Side-chain edits in an antibody Fv directed at a phosphotransferase

The starting design is an antibody Fv modelled against a phosphotransferase from Desulfovibrionaceae, possibly a single domain of that protein. It sits over a short target loop and the helices around it. Structures and outcomes alike come from structure prediction, with no binding measured.

Target sequence: MATLDEKIAELNRKYAAALGGRVAEIEAHLKAYESGGTANDLEKLYKAAHAVAGSARTFGLPEVTLKAKELELAARDYSDTKILHEKLSALKDCISS

Starting design: VH: QVQLQESGPGLVKPSETLSLTCTVSGFSVSDPFWHWVRQAPGKGLEWLGVIGSGGITDYNTPFTSRLTISVDTSKNQFSLKLSSVTAADTAVYYCARLTSKDPDHWGQGTLVTVSS VL: EIVLTQSPDFQSVTPKEKVTITCRASQSVIIYLHWYQQKPDQSPKLLIKHASTLMSGIPSRFSGSGSGTDFTLTINSLEAEDAATYYCQQKFENPSTFGQGTKLEIK

Predicted complex (target, then binder):
């Protein structure tokens, strides 16, 4: 029944369905950073965004890849909280469409 | 250029509330993060707390019941209130903007003495 | 909370000599360790951030190294104006903490 191509397509659908949870994780790290301003919380945000950017590229989701990478770079560059929120909002928008 | 200046009474009676204001110029107080740090005479630096985005505060553990940090955006100021003071609260108090990206900015410090 | 322990507490130093001050953290702060200089009746002045990044306007005789729990501030050729108290600070977690200080004096 399932060809190799059909198995790959099913894995991609499962990944896309799970992205909401991964973005909620990123959002929680941004919220923690906004309250205390610690480097630990910013590192967690950076790492979570990095993981999404890498896996989204593997699963052929170029817009998600781009927006996750932009958020990752903003966190790595210690951007202010307004810029981080803008990048997260852009990532959320491309997942919900 | 960003400048910070502490103001407030230099003498506070025991059991009363220590109240200081930091006036910010050259930058908006609406952009986090704003800190208070103190230094008892002849002692080291002690971090008191920070006020972040949306007015969310994080206080050093010994001060959680006595410390309030707040922001007044209309005056471009942030403030410190420390209740129930004792002689142990005698220190130079610094306001500061400490972020991961930008250079540090510190006030010049103001001595507050707690004495009868 | 993360305790920072500096060594030495005090050092009397001849001009032109190399000075090394260490800061040991009770748990890893990765690179989020910063060095300050404080002269009498002055606010702290940031010398080095993120363990090794020298701040603009700070003389190149100052350098920092380390990661994790062990950090070092080095003054390669001490000048008279370097007599001050030096503090390390971690901004990795709240509460942010400072080392107890290292006072340098000129012989």
């Amino acid at each position: 029944m399932a060809t190799l191509d059909e198995k790959i397509a099913e894995l991609n659908r499962k990944y896309a369905a799970a992205l909401g949870g991964r973005v909620a994780e990123i959002e929680a790290h941004l919220k923690a950073y906004e309250s205390g301003g610690t480097a630990n919380d910013l590192e967690k945000l950076y790492k979570a965004a990095h993981a999404v950017a890498g896996s989204a590229r593997t699963f052929g989701l170029p817009e998600v890849t781009l927006k996750a990478k932009e958020l990752e770079l903003a966190a790595r560059d210690y951007s202010d909280t307004k810029i981080l929120h803008e990048k997260l909002s852009a990532l959320k928008d491309c997942i919900s469409s | 250029q960003v400048q910070l200046q502490e103001s407030g009474p230099g003498l506070v009676k025991p059991s009363e509330t220590l109240s200081l204001t930091c006036t910010v110029s050259g930058f908006s107080v609406s952009d986090p993060f704003w800190h208070w740090v103190r230094q008892a005479p002849g002692k080291g630096l002690e971090w008191l707390g920070v006020i972040g985005s949306g007015g969310i505060t994080d206080y050093n553990t010994p001060f959680t019941s006595r410390l309030t940090i707040s922001v007044d955006t209309s005056k471009n100021q942030f403030s410190l209130k420390l209740s129930s003071v004792t002689a142990a609260d005698t220190a130079v108090y610094y306001c500061a903007r400490l972020t991961s990206k930008d250079p540090d900015h510190w006030g010049q410090g103001t001595l507050v003495t707690v004495s009868s | 909370e993360i305790v920072l322990t500096q060594s030495p507490d005090f050092q009397s130093v001849t001009p032109k000599e190399k000075v090394t001050i260490t800061c040991r953290a009770s748990q890893s702060v990765i690179i989020y360790l910063h060095w300050y200089q404080q002269k009498p009746d002055q606010s702290p002045k940031l010398l080095i951030k993120h363990a090794s990044t020298l701040m603009s306007g700070i003389p190149s005789r100052f350098s920092g190294s380390g990661s994790g729990t062990d950090f070092t501030l080095t003054i390669n050729s001490l000048e008279a104006e370097d007599a001050a108290t030096y503090y390390c600070q971690q901004k990795f977690e709240n509460p942010s903490t400072f080392g107890q200080g290292t006072k340098l004096e000129i012989k």

Numbering is sequential along each chain. Binder residues are marked heavy-chain or light-chain, and all others belong to the target. The heavy chain covers Tyr33 to Gly37, where a helix runs into the loop, and reaches Thr81. The light chain lies mainly against Thr38, Ala39, Asn40 and Glu43, where the next helix begins. Both chains meet at Tyr78. Each step is made on, and compared with, the best design so far, called the reference.

Step 1 combines heavy-chain V50Y, G52N and S53H. The valine grazes Gly36, and the glycine grazes Glu34 and Ser35. The serine rests on Glu34, shares a backbone hydrogen bond with it, and also bonds to Thr81. In the prediction, this mutant looks like a long step backward. It has no reliable pose, though three larger side chains may well crowd the end of the helix.

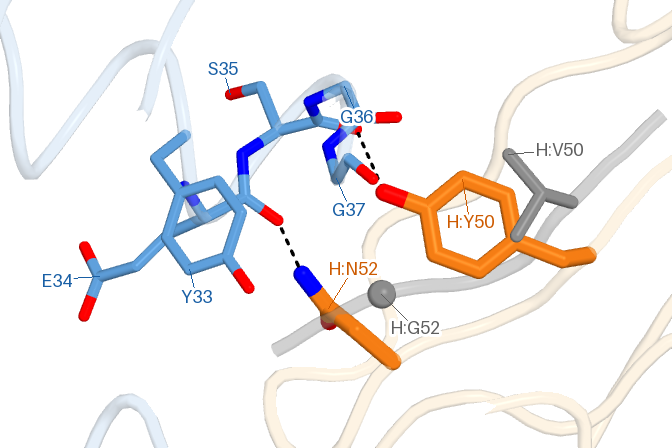
Heavy-chain V50Y and G52N beside target Tyr33 to Gly37, with old side chains gray, new ones orange and target residues blue. Here and below, any dashes link polar atoms that lie close in one sampled model; the discussion ignores those that don't recur across predictions.

Step 2 makes heavy-chain F33Q and G52H with light-chain E93N. The phenylalanine lies against Tyr33, Gly36 and Gly37, the glycine is near Glu34 and Ser35, and the glutamate brushes Thr38 and Asn40. Under these edits, predicted affinity goes down. The new contacts are uncertain. Losing a ring that suits the flat glycine backbone could matter, as could the added histidine.

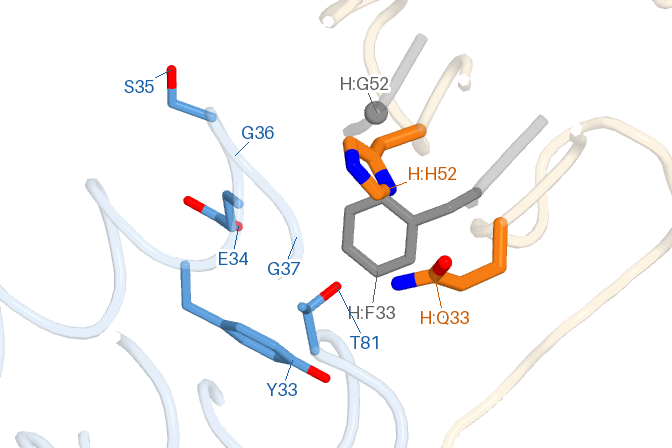
Heavy-chain F33Q and G52H with target Tyr33 to Gly37 and Thr81.

Step 3 pairs heavy-chain V50G and G52H, at two positions that only skim Glu34 to Gly36. Relative to the reference, modelled binding deteriorates sharply, and no dependable pose emerges. Every step so far enlarges heavy-chain Gly52, which suggests limited room there, although none tests it alone.

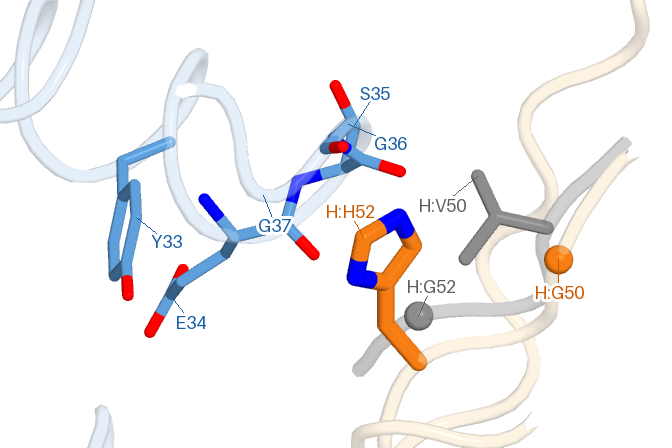
Heavy-chain G52H and V50G laid onto the earlier design's pose, with target Tyr33 to Gly37.

Step 4 is light-chain Y32K alone. The tyrosine contacts Ala39, Glu43 and Tyr78 and hydrogen-bonds to the latter two. The computed consequence is greatly weakened binding, with no trustworthy placement. Lysine might in principle pair with Glu43, but a flexible charged chain apparently cannot replace a rigid ring and its hydroxyl.

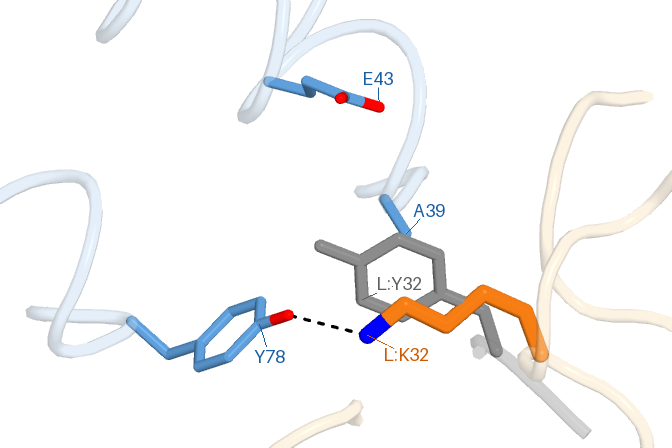
Light-chain Y32K with target Ala39, Glu43 and Tyr78.

Step 5 is heavy-chain S100V, replacing a serine that just reaches Tyr78. The edit is predicted to benefit binding, and it enters the reference. Valine settles against Ala39, Leu42 and Tyr78, so the gain probably comes from covering a hydrophobic patch that the small polar serine leaves open.

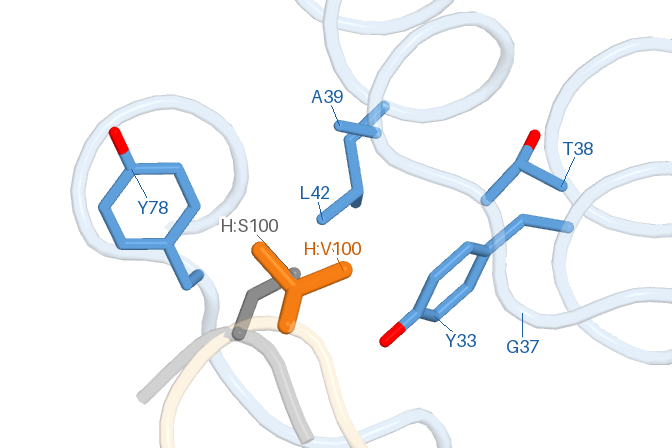
Heavy-chain S100V among target residues including Ala39, Leu42 and Tyr78.

Step 6 tries heavy-chain G52A, beside Glu34 and Ser35, and heavy-chain V100I, on that same patch. Checked in silico, the pair looks like a wash, and the reference stands. Alanine meets Ser35, while isoleucine keeps Ala39 and Tyr78 but trades Leu42 for Tyr33. Heavy-chain Ser53 loses its packing and backbone bond with Glu34, so gains and losses may cancel.

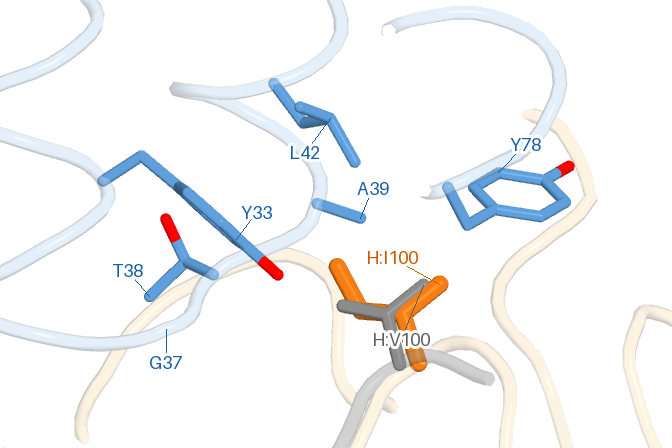
Heavy-chain V100I among target residues including Tyr33, Ala39, Leu42 and Tyr78.

Step 7 is light-chain N94L. The asparagine leans on Thr38 and hydrogen-bonds to the backbone of Gly36. The modelled mutant looks like a setback and is dropped. Leucine touches both residues, and heavy-chain Ser53 picks up a bond to Thr81, but the bond to Gly36 is gone. An amide probably suits this polar loop better than a hydrocarbon does.

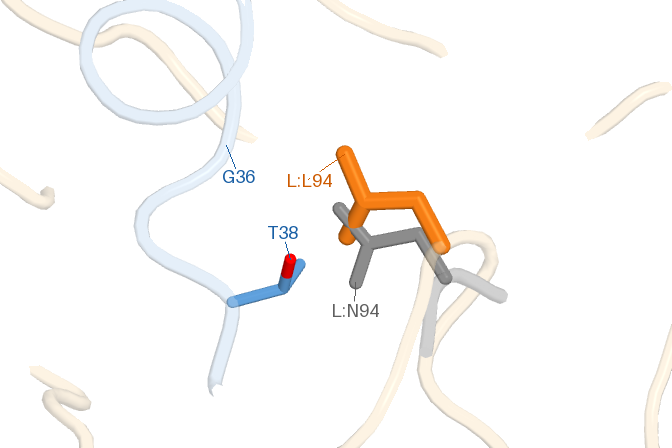
Light-chain N94L with target Gly36 and Thr38.

Step 8 joins heavy-chain G52A and light-chain N94L, at the sites just described, with light-chain F92L. The phenylalanine covers Ala39 and Asn40, and its backbone bonds to that of Asn40. Under these edits, expected affinity falls steeply, and the pose is unresolved. The drop exceeds that for light-chain N94L alone, so the lost ring or the added alanine may compound the cost.

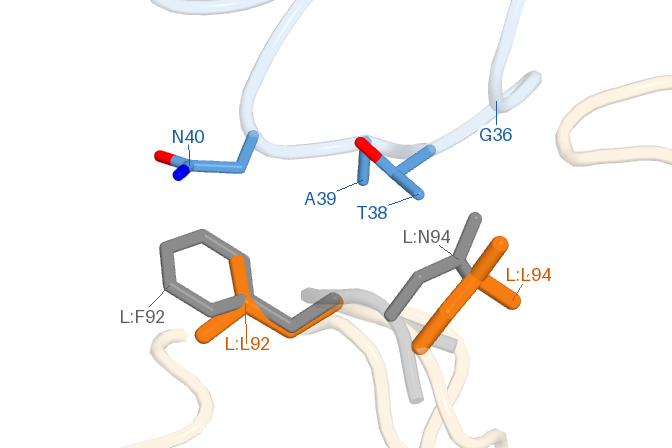
Light-chain F92L and N94L with target Gly36, Thr38, Ala39 and Asn40.

Step 9 makes heavy-chain D58N and L98F. The aspartate grazes Gly36, and the leucine has no consistent target contact. Relative to the reference, predicted binding improves, and both edits are carried forward. The asparagine only brushes Ser35 and the phenylalanine makes no lasting contact, so the contacts do not explain the gain.

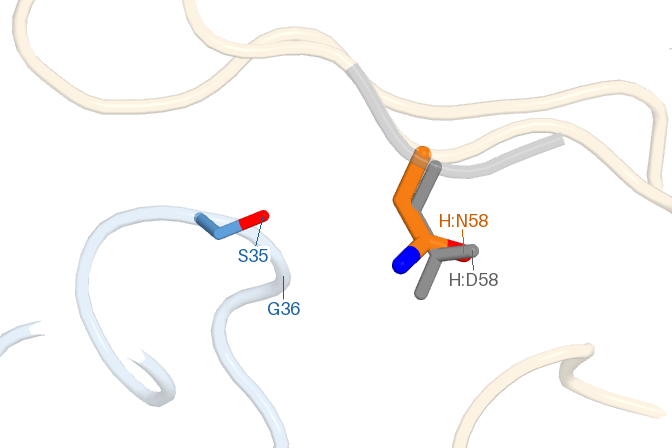
Heavy-chain D58N with target Ser35 and Gly36.

Step 10 combines heavy-chain G52M with light-chain Y32I and E93R. The glycine and glutamate make only glancing contacts, whereas the tyrosine packs and bonds with Glu43 and Tyr78. The predicted consequence is much weaker binding. With no credible pose the cause is open, but bulk at heavy-chain position 52 and loss of the tyrosine both echo earlier setbacks.

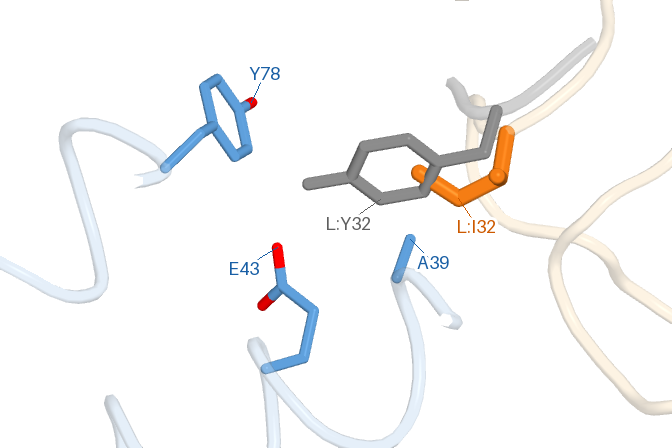
Light-chain Y32I laid onto the earlier design's pose, with target Ala39, Glu43 and Tyr78.

Step 11 makes heavy-chain I56T with light-chain I30M and S96F. The isoleucines rest on Ser35 and Glu43 respectively, and the serine has no regular target partner. The set is predicted to help binding and joins the reference. Threonine and methionine keep those partners, while phenylalanine reaches Thr38. Heavy-chain Asn58 gains a hydrogen bond to Ser35 as light-chain Asn94 loses its bond to Gly36, which therefore seems dispensable here. The new packing and the new bond may both contribute.

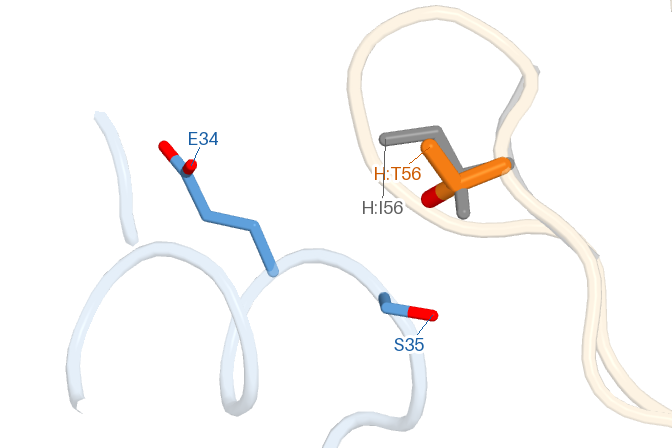
Heavy-chain I56T with target Glu34 and Ser35.

Step 12 is heavy-chain S53M, where the serine holds Glu34 through packing and a backbone bond. By computation it makes little difference, and it is not kept. Methionine preserves both interactions and also touches Thr81, suggesting that nonpolar contact with that threonine adds little.

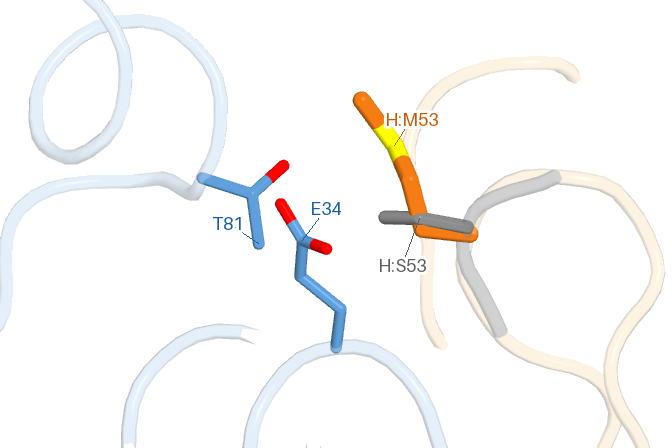
Heavy-chain S53M with target Glu34 and Thr81.

Step 13 pairs heavy-chain F33M with light-chain Y32I. The phenylalanine now spans Tyr33, Glu34, Gly36 and Gly37, and the tyrosine spans Ala39, Glu43 and Tyr78. In the model, the mutant looks like a large step backward. Methionine keeps only Glu34 and Gly37, while isoleucine loses Glu43 and both hydrogen bonds. Aliphatic chains seem to cover these surfaces less well than rings, though the cost cannot be divided between the edits.

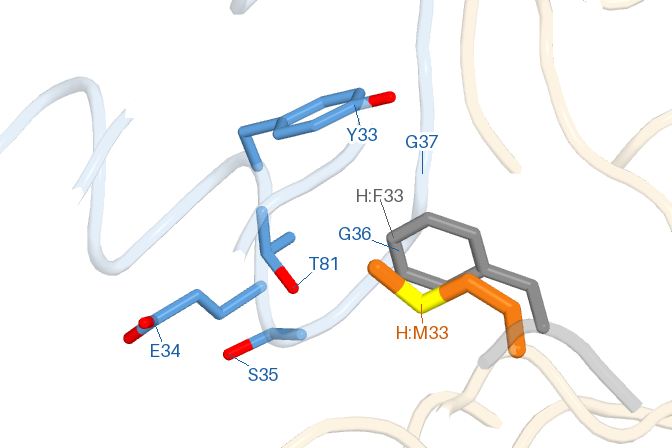
Heavy-chain F33M with target Tyr33 to Gly37 and Thr81.

Step 14 makes heavy-chain K101V and light-chain E93Y. The lysine lies against Tyr78, and the glutamate skims Thr38 and Asn40. Under this pair, computed affinity goes down. Valine still meets Tyr78 and the new tyrosine rests on Asn40, so the contacts give no clear reason. Both edits remove a charge, which may matter.

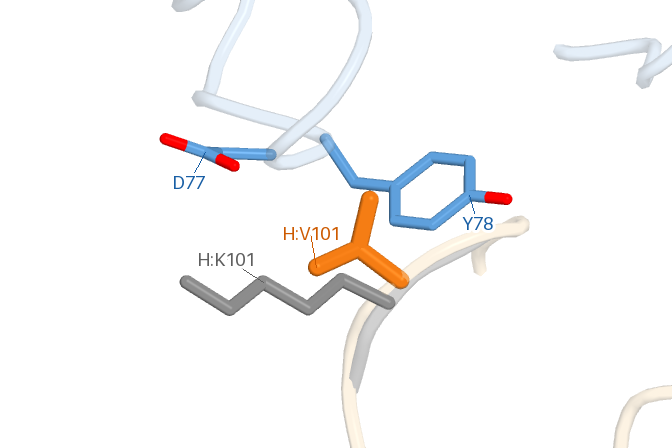
Heavy-chain K101V with target Asp77 and Tyr78.

Step 15 combines heavy-chain S53Q and light-chain K91N, whose original residues form backbone bonds with Glu34 and Ala39 respectively. Relative to the reference, modelled binding improves, and both edits are kept. The backbone bonds persist, and glutamine stays against Glu34 while adding a hydrogen bond to Thr81. Since methionine there is neutral, a polar tip may be what counts, but the light-chain edit could also be responsible.

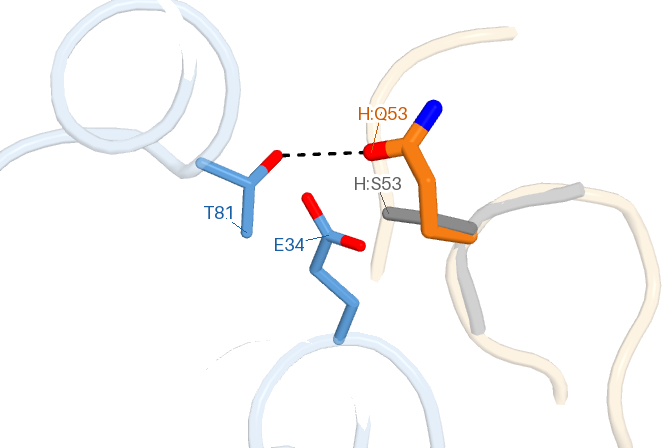
Heavy-chain S53Q with target Glu34 and Thr81.

This design is the best overall, with a confidently modelled interface and far better predicted binding than the start. It carries heavy-chain S53Q, I56T, D58N, L98F and S100V, and light-chain I30M, K91N and S96F.

Final design: VH: QVQLQESGPGLVKPSETLSLTCTVSGFSVSDPFWHWVRQAPGKGLEWLGVIGQGGTTNYNTPFTSRLTISVDTSKNQFSLKLSSVTAADTAVYYCARFTVKDPDHWGQGTLVTVSS VL: EIVLTQSPDFQSVTPKEKVTITCRASQSVMIYLHWYQQKPDQSPKLLIKHASTLMSGIPSRFSGSGSGTDFTLTINSLEAEDAATYYCQQNFENPFTFGQGTKLEIK

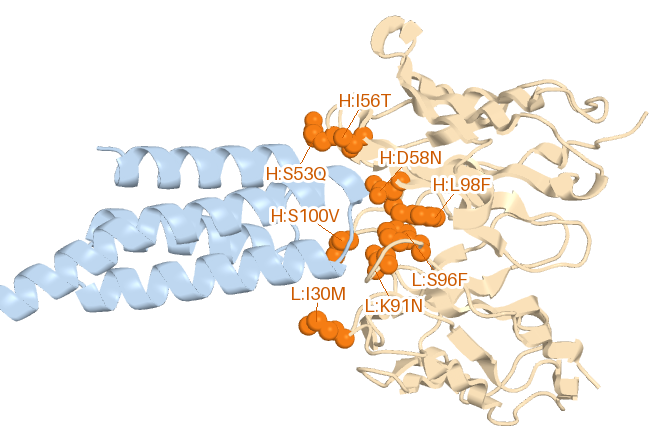
The whole final complex, with the target pale blue, the binder pale orange and side chains that differ from the start as orange spheres.

Against this target, the predictions favor aromatic rings around a compact hydrophobic contact. Heavy-chain Phe33 covers the glycine loop, light-chain Tyr32 bridges Glu43 and Tyr78, and light-chain Phe92 and Phe96 line Thr38 to Asn40. Heavy-chain Val100 fills the patch formed by Ala39, Leu42 and Tyr78. Of these, only the tyrosine and the valine are supported by single edits.

At the polar sites, the favored design uses amides, with heavy-chain Gln53 at Thr81, heavy-chain Asn58 at Ser35 and light-chain Asn94 at Thr38, and it preserves the backbone bonds to Glu34, Ala39 and Asn40. The predictions argue against replacing light-chain Tyr32 or putting leucine at light-chain position 94. Less directly, they disfavor removing the ring of heavy-chain Phe33 or placing anything larger than alanine at heavy-chain position 52.